Student: The target is a DUF2513 domain-containing protein from Comamonadaceae. Its site is a stretch of strands and loops with helical residues alongside, and the binder is a nanobody, numbered sequentially along its chain.

Target: MKRDWDTMRSVLLEVESMTREKAFNFEYRAPIASDDPEAIRAVHAFMLEDHGYLKGIRAPTNGDDALLSPELTMAGADLLDSIRSQTVWDKMKEVAKARGVAIGFDSLAGLGKIAIAALLEN

Starting nanobody: EVQLVESGGGLVQPGGSLRLSCAASGFTISDYEHSWVRQAPGKGLEWIGRIDEDGNTYYNPSLQSLVTISRDNSKNTLYLQMNSLRAEDTATYYCAREGDGPSSQIYWGQGTTVTVSS

How should I read the outcomes?

Tutor: All structures and binding effects here are computed predictions, not experimental results. Each step is compared with the template, the best design so far. Mutations are always in the binder.

Student: The first step is I106N, in CDR3. I106 lies against target N25, F26, E27 and L68, and its backbone hydrogen-bonds to that of N25.

Tutor: Predicted binding is sharply reduced, and no reliable pose emerges. A polar amide probably cannot replace isoleucine's hydrophobic packing.

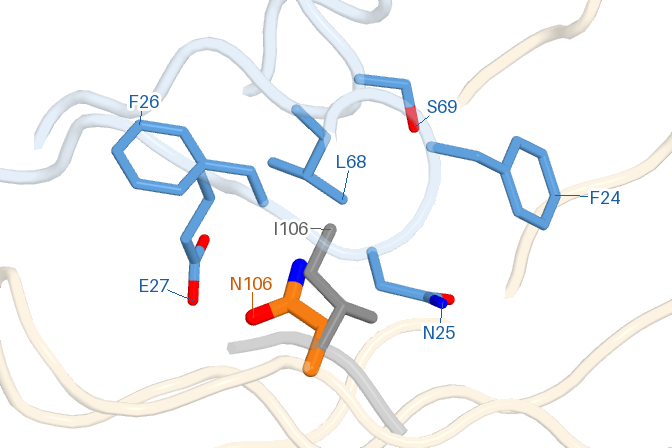
I106N laid onto the template's pose, with the old side chain gray, the new one orange, and target residues including F26 and L68 blue. Only one of the repeated predictions is pictured each time, with dashes for its possible hydrogen bonds; the text goes by what most predictions agree on, which may be fewer bonds.

Student: What about I106P with R50L? R50, in CDR2, touches target R29 and T61 and hydrogen-bonds to the A59 backbone.

Tutor: The pair is strongly disfavored by the calculation, leaving the binder's placement uncertain. Proline lacks the amide hydrogen used in backbone pairing, but either mutation could be responsible.

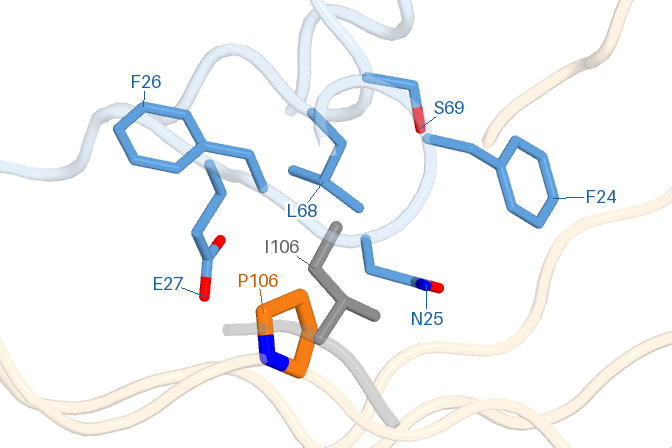
I106P laid onto the template's pose, near target N25, F26 and L68.

Student: In CDR1, E33 forms a salt bridge with target R29 and sits near D64. What does E33M do?

Tutor: It is predicted to impair binding severely. No dependable complex is found, plausibly because neutral methionine cannot keep the charge pairing.

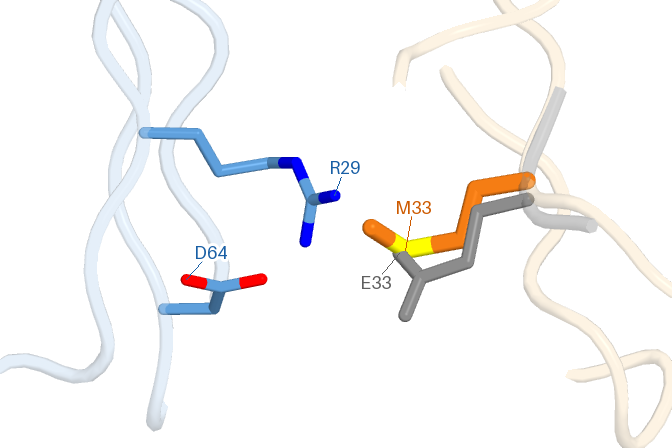
E33M beside target R29 and D64.

Student: Next come E98L and Q105K in CDR3. E98 bridges to target R29 while touching the like-charged E27, and Q105 only grazes target N25.

Tutor: This variant underperforms in silico. It has no trustworthy pose, and the two effects cannot be separated.

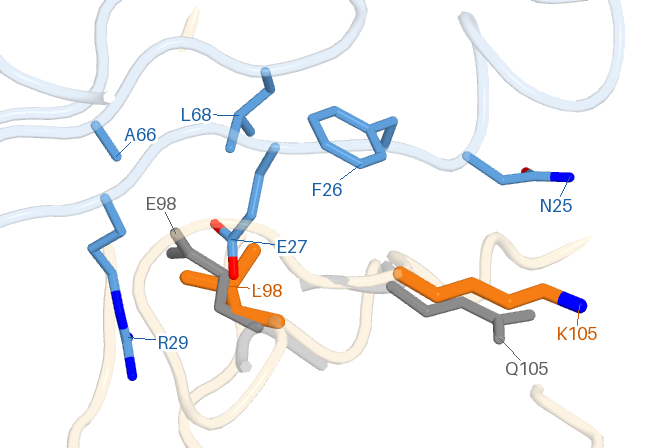
E98L and Q105K with target N25, E27, R29 and L68.

Student: And G101I with S104H, in the same loop? G101 hardly reaches target R29, while S104 pairs backbone to backbone with target E27.

Tutor: Predicted affinity increases, and this becomes the template. I101 rests on target P31 and E38. H104 keeps the backbone pairing, touches F26, and adds hydrogen bonds to E38 and the E27 backbone. Contacts with target R29 shift, with binder G99 gaining a hydrogen bond, P102 losing one and E98 losing its salt bridge. The larger side chains seem to fill unused surface, though neither earns the credit alone.

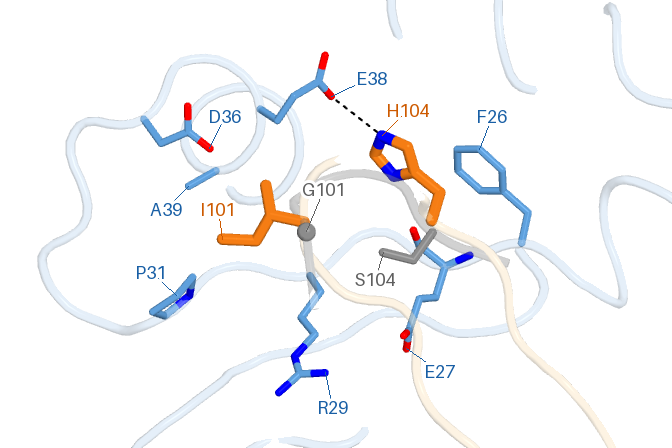
G101I and S104H with target F26, E27, P31 and E38.

Student: Now R50L with I101T. R50 hydrogen-bonds to target A59 and T61, and I101 has those contacts with P31 and E38.

Tutor: Predicted binding is greatly reduced. L50 touches T61 without the hydrogen bonds, T101 makes no stable contact, and binder W108 loses contact with target L68. Lost bonding and lost packing may both contribute.

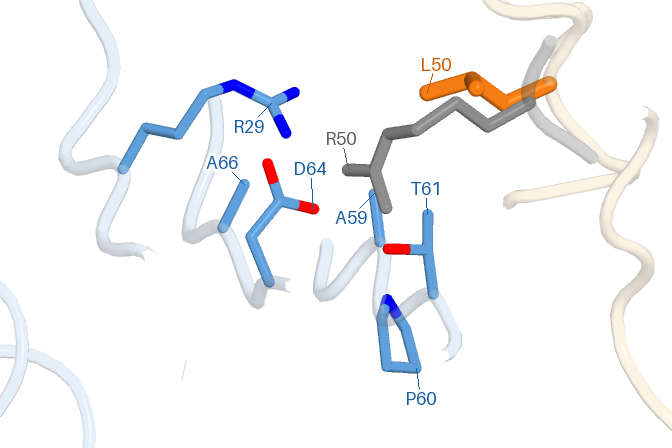
R50L near target R29, A59 and T61.

Student: What if the same two residues change through R50M and I101V?

Tutor: That underperforms badly in silico, with no settled pose. Methionine cannot reproduce arginine's hydrogen bonds, a possible cause, although this step does not isolate it.

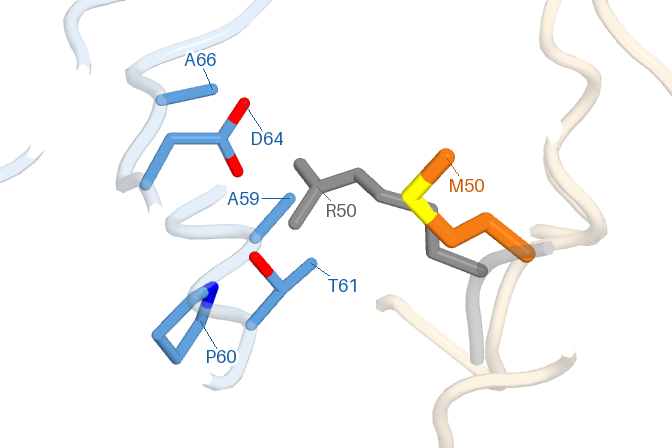
R50M near target A59, T61 and D64.

Student: E33D shortens the acid that pairs with target R29. How does it fare?

Tutor: It is favored by the calculation and carried forward. D33 keeps the salt bridge, remains near D64, and now also nestles against R29. The shorter side chain may hold the charge pair with less flexibility.

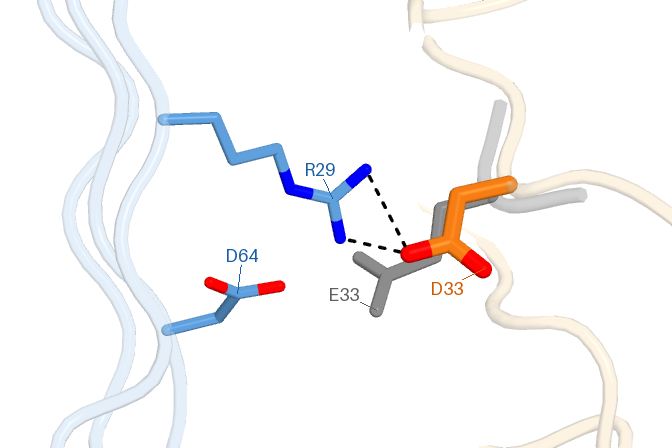
E33D beside target R29 and D64.

Student: Then D33G with E98L? In this template both acids bridge to target R29, and E98 also touches E27.

Tutor: Predicted affinity decreases steeply. G33 has no lasting contact, L98 meets target L68, and binder R50 gains a salt bridge to D64. Removing both acidic partners of R29 may cost more than those gains repay.

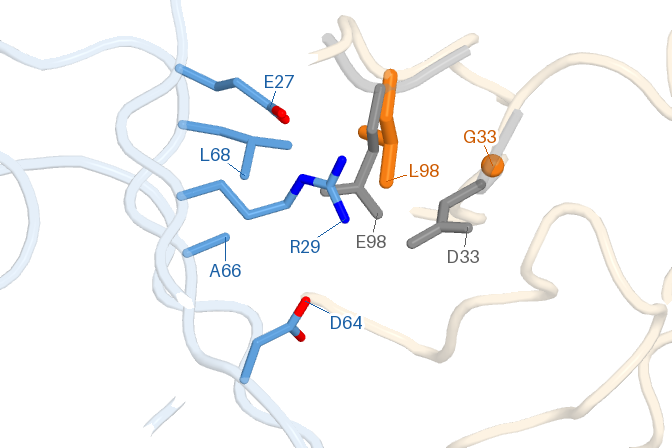
D33G and E98L with target E27, R29, D64 and L68.

Student: D33R reverses the charge of the residue facing target R29 and D64. What happens?

Tutor: Predicted binding is essentially unchanged, so D33 stays. R33 lies near the like-charged R29 but bridges to target E27 and D64, while binder E53 picks up a salt bridge with R29. This mixed patch apparently offers partners for either charge.

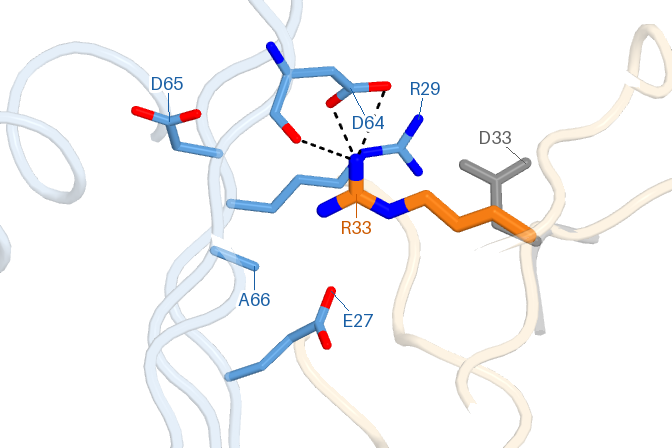
D33R among target E27, R29 and D64.

Student: What about R50H alone? Here R50 touches target R29 and hydrogen-bonds to the A59 backbone.

Tutor: The calculation disfavors it. H50 touches T61 but loses the A59 bond, and binder W47 loses its T61 contact. Histidine probably lacks arginine's reach.

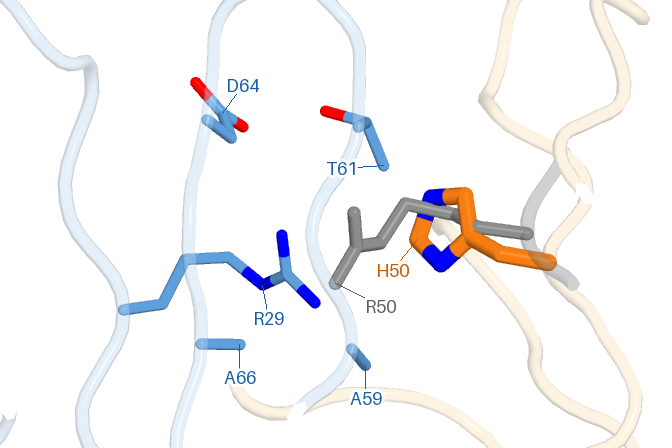
R50H near target R29, A59 and T61.

Student: G99, in CDR3, hydrogen-bonds through its backbone to target E27. How does G99F compare?

Tutor: It underperforms the template in silico. F99 leans on E27 without that bond, and binder I101 loses contact with target P31, suggesting that the ring displaces the loop.

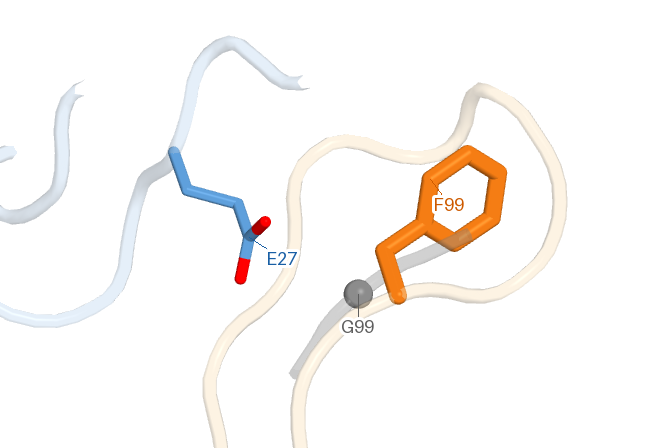
G99F beside target E27.

Student: Next is E98L with H104Y. E98 contacts target E27 and R29, while H104 engages F26, E27 and E38.

Tutor: Together they are predicted to impair binding greatly, and no clear pose results. Tyrosine may not fit histidine's hydrogen-bonding arrangement, but this step alone cannot assign the blame.

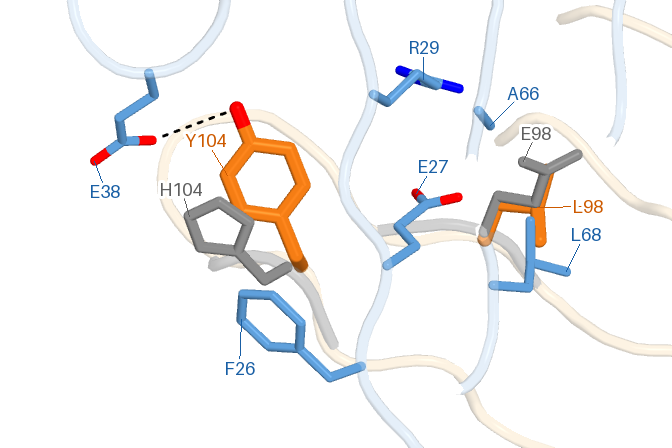
E98L and H104Y with target F26, E27, E38 and L68.

Student: And E98L by itself, replacing the acid that touches target E27 and bridges to R29?

Tutor: Predicted binding is improved, and L98 joins the template. It touches target L68, while binder R50 gains contact with A59 and T61 and a salt bridge to D64. Hydrophobic contact and relief from E27 repulsion probably outweigh the lost bridge. This points to D33G and H104Y as the liabilities when each accompanied E98L on the same template. Q105K is less clearly implicated, since that pair was made on the starting design.

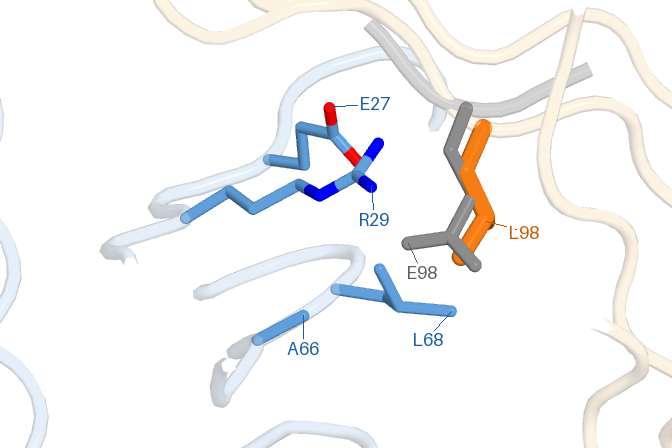
E98L near target E27, R29 and L68.

Student: With L98 resting on target L68, what does L98R do?

Tutor: It is heavily disfavored by the calculation. R98 bridges to target E27 and D64, but presses against the like-charged R29, and binder R50 loses its hold on A59. The new salt bridges seem not to make up for disturbing the neighbors.

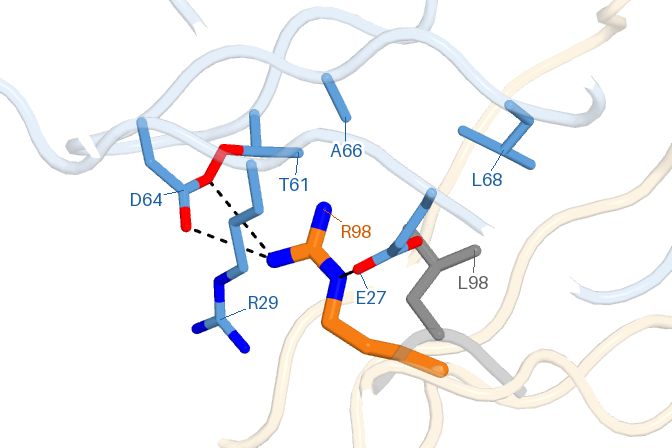
L98R among target E27, R29, D64 and L68.

Student: I101V trims the side chain lying on target P31 and E38. Does that matter?

Tutor: Predicted affinity is about the same, and the template keeps I101. Valine retains only the E38 contact, so touching P31 appears dispensable. That also makes R50M the likelier culprit in the earlier pair with I101V.

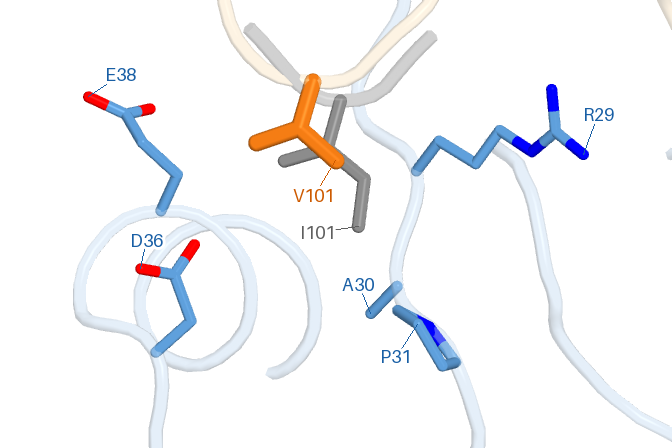
I101V near target P31 and E38.

Student: What about G99L? The G99 backbone now hydrogen-bonds to target E27 and R29.

Tutor: Predicted binding is drastically reduced, and the binder cannot be placed reliably. Taken with G99F, this suggests that the loop needs glycine's small size or backbone freedom here.

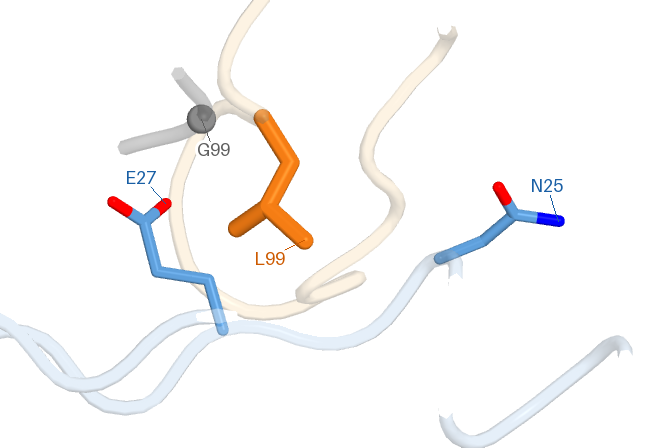
G99L near target N25 and E27.

Student: And D33Y with H104V? D33 pairs with target R29, and H104 touches F26 and hydrogen-bonds to E27 and E38.

Tutor: The variant underperforms by a wide margin in silico, without a credible pose. It removes both a charge and histidine's side-chain hydrogen bonds, and either loss could explain the result.

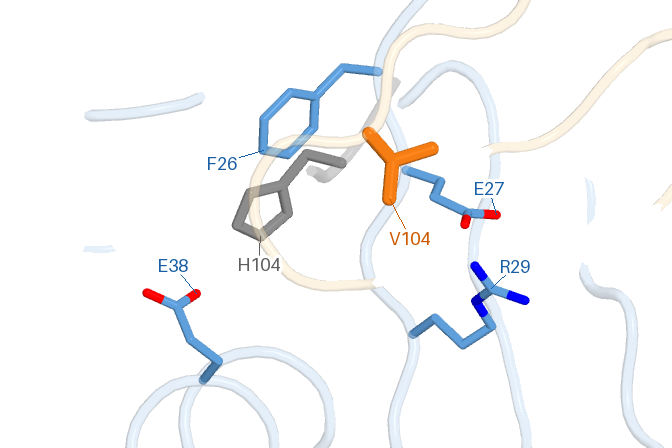
H104V near target F26, E27 and E38.

Student: Q105 only brushes target N25. What does Q105S do?

Tutor: It is predicted to impair binding, so Q105 stays. Serine brushes N25 just as lightly, and the contacts do not explain the difference.

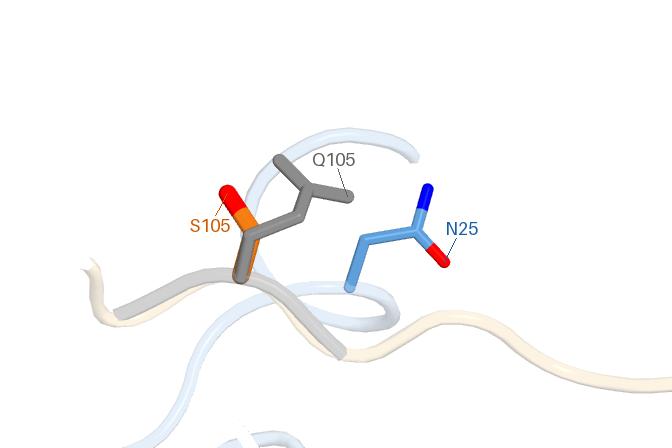
Q105S beside target N25.

Student: Which design comes out best overall?

Tutor: The one carrying E33D, E98L, G101I and S104H. It far outperforms the starting nanobody in silico, although its modelled interface is only moderately certain.

Final nanobody: EVQLVESGGGLVQPGGSLRLSCAASGFTISDYDHSWVRQAPGKGLEWIGRIDEDGNTYYNPSLQSLVTISRDNSKNTLYLQMNSLRAEDTATYYCARLGDIPSHQIYWGQGTTVTVSS

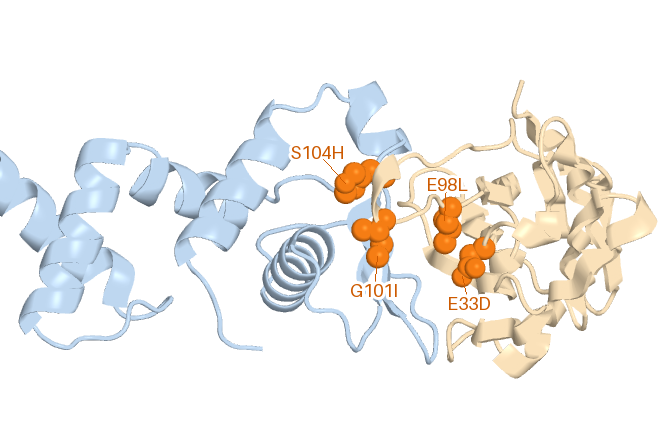
The final complex, with the target pale blue, the binder pale orange, and side chains that differ from the start as orange spheres.

Student: So what does this target want from a binder?

Tutor: The predictions favor a CDR3 that pairs its backbone with target N25 and E27 and covers the surface around them. That means hydrophobic I106 against F26 and L68, leucine at 98 beside L68, and glycine at 99. Histidine at 104 offers both packing on F26 and hydrogen bonding to E38, and either isoleucine or valine serves at 101.

Outside that loop, they favor a charged residue at 33, with aspartate or arginine finding partners among target E27, R29 and D64. They also favor arginine at 50, reaching A59 and D64. Binder framework residues V37, L45, W47 and W108 gather around target I57, and binder Y58 lies on T61 and N62, though no step tests these.

The calculations argue against bulk at 99, arginine at 98, uncharged residues at 33, a polar residue such as asparagine at 106, and the replacements tried for R50, H104 and Q105. Some of that evidence comes from paired mutations and deserves caution because, as E98L shows, a favorable mutation can hide inside an unfavorable pair.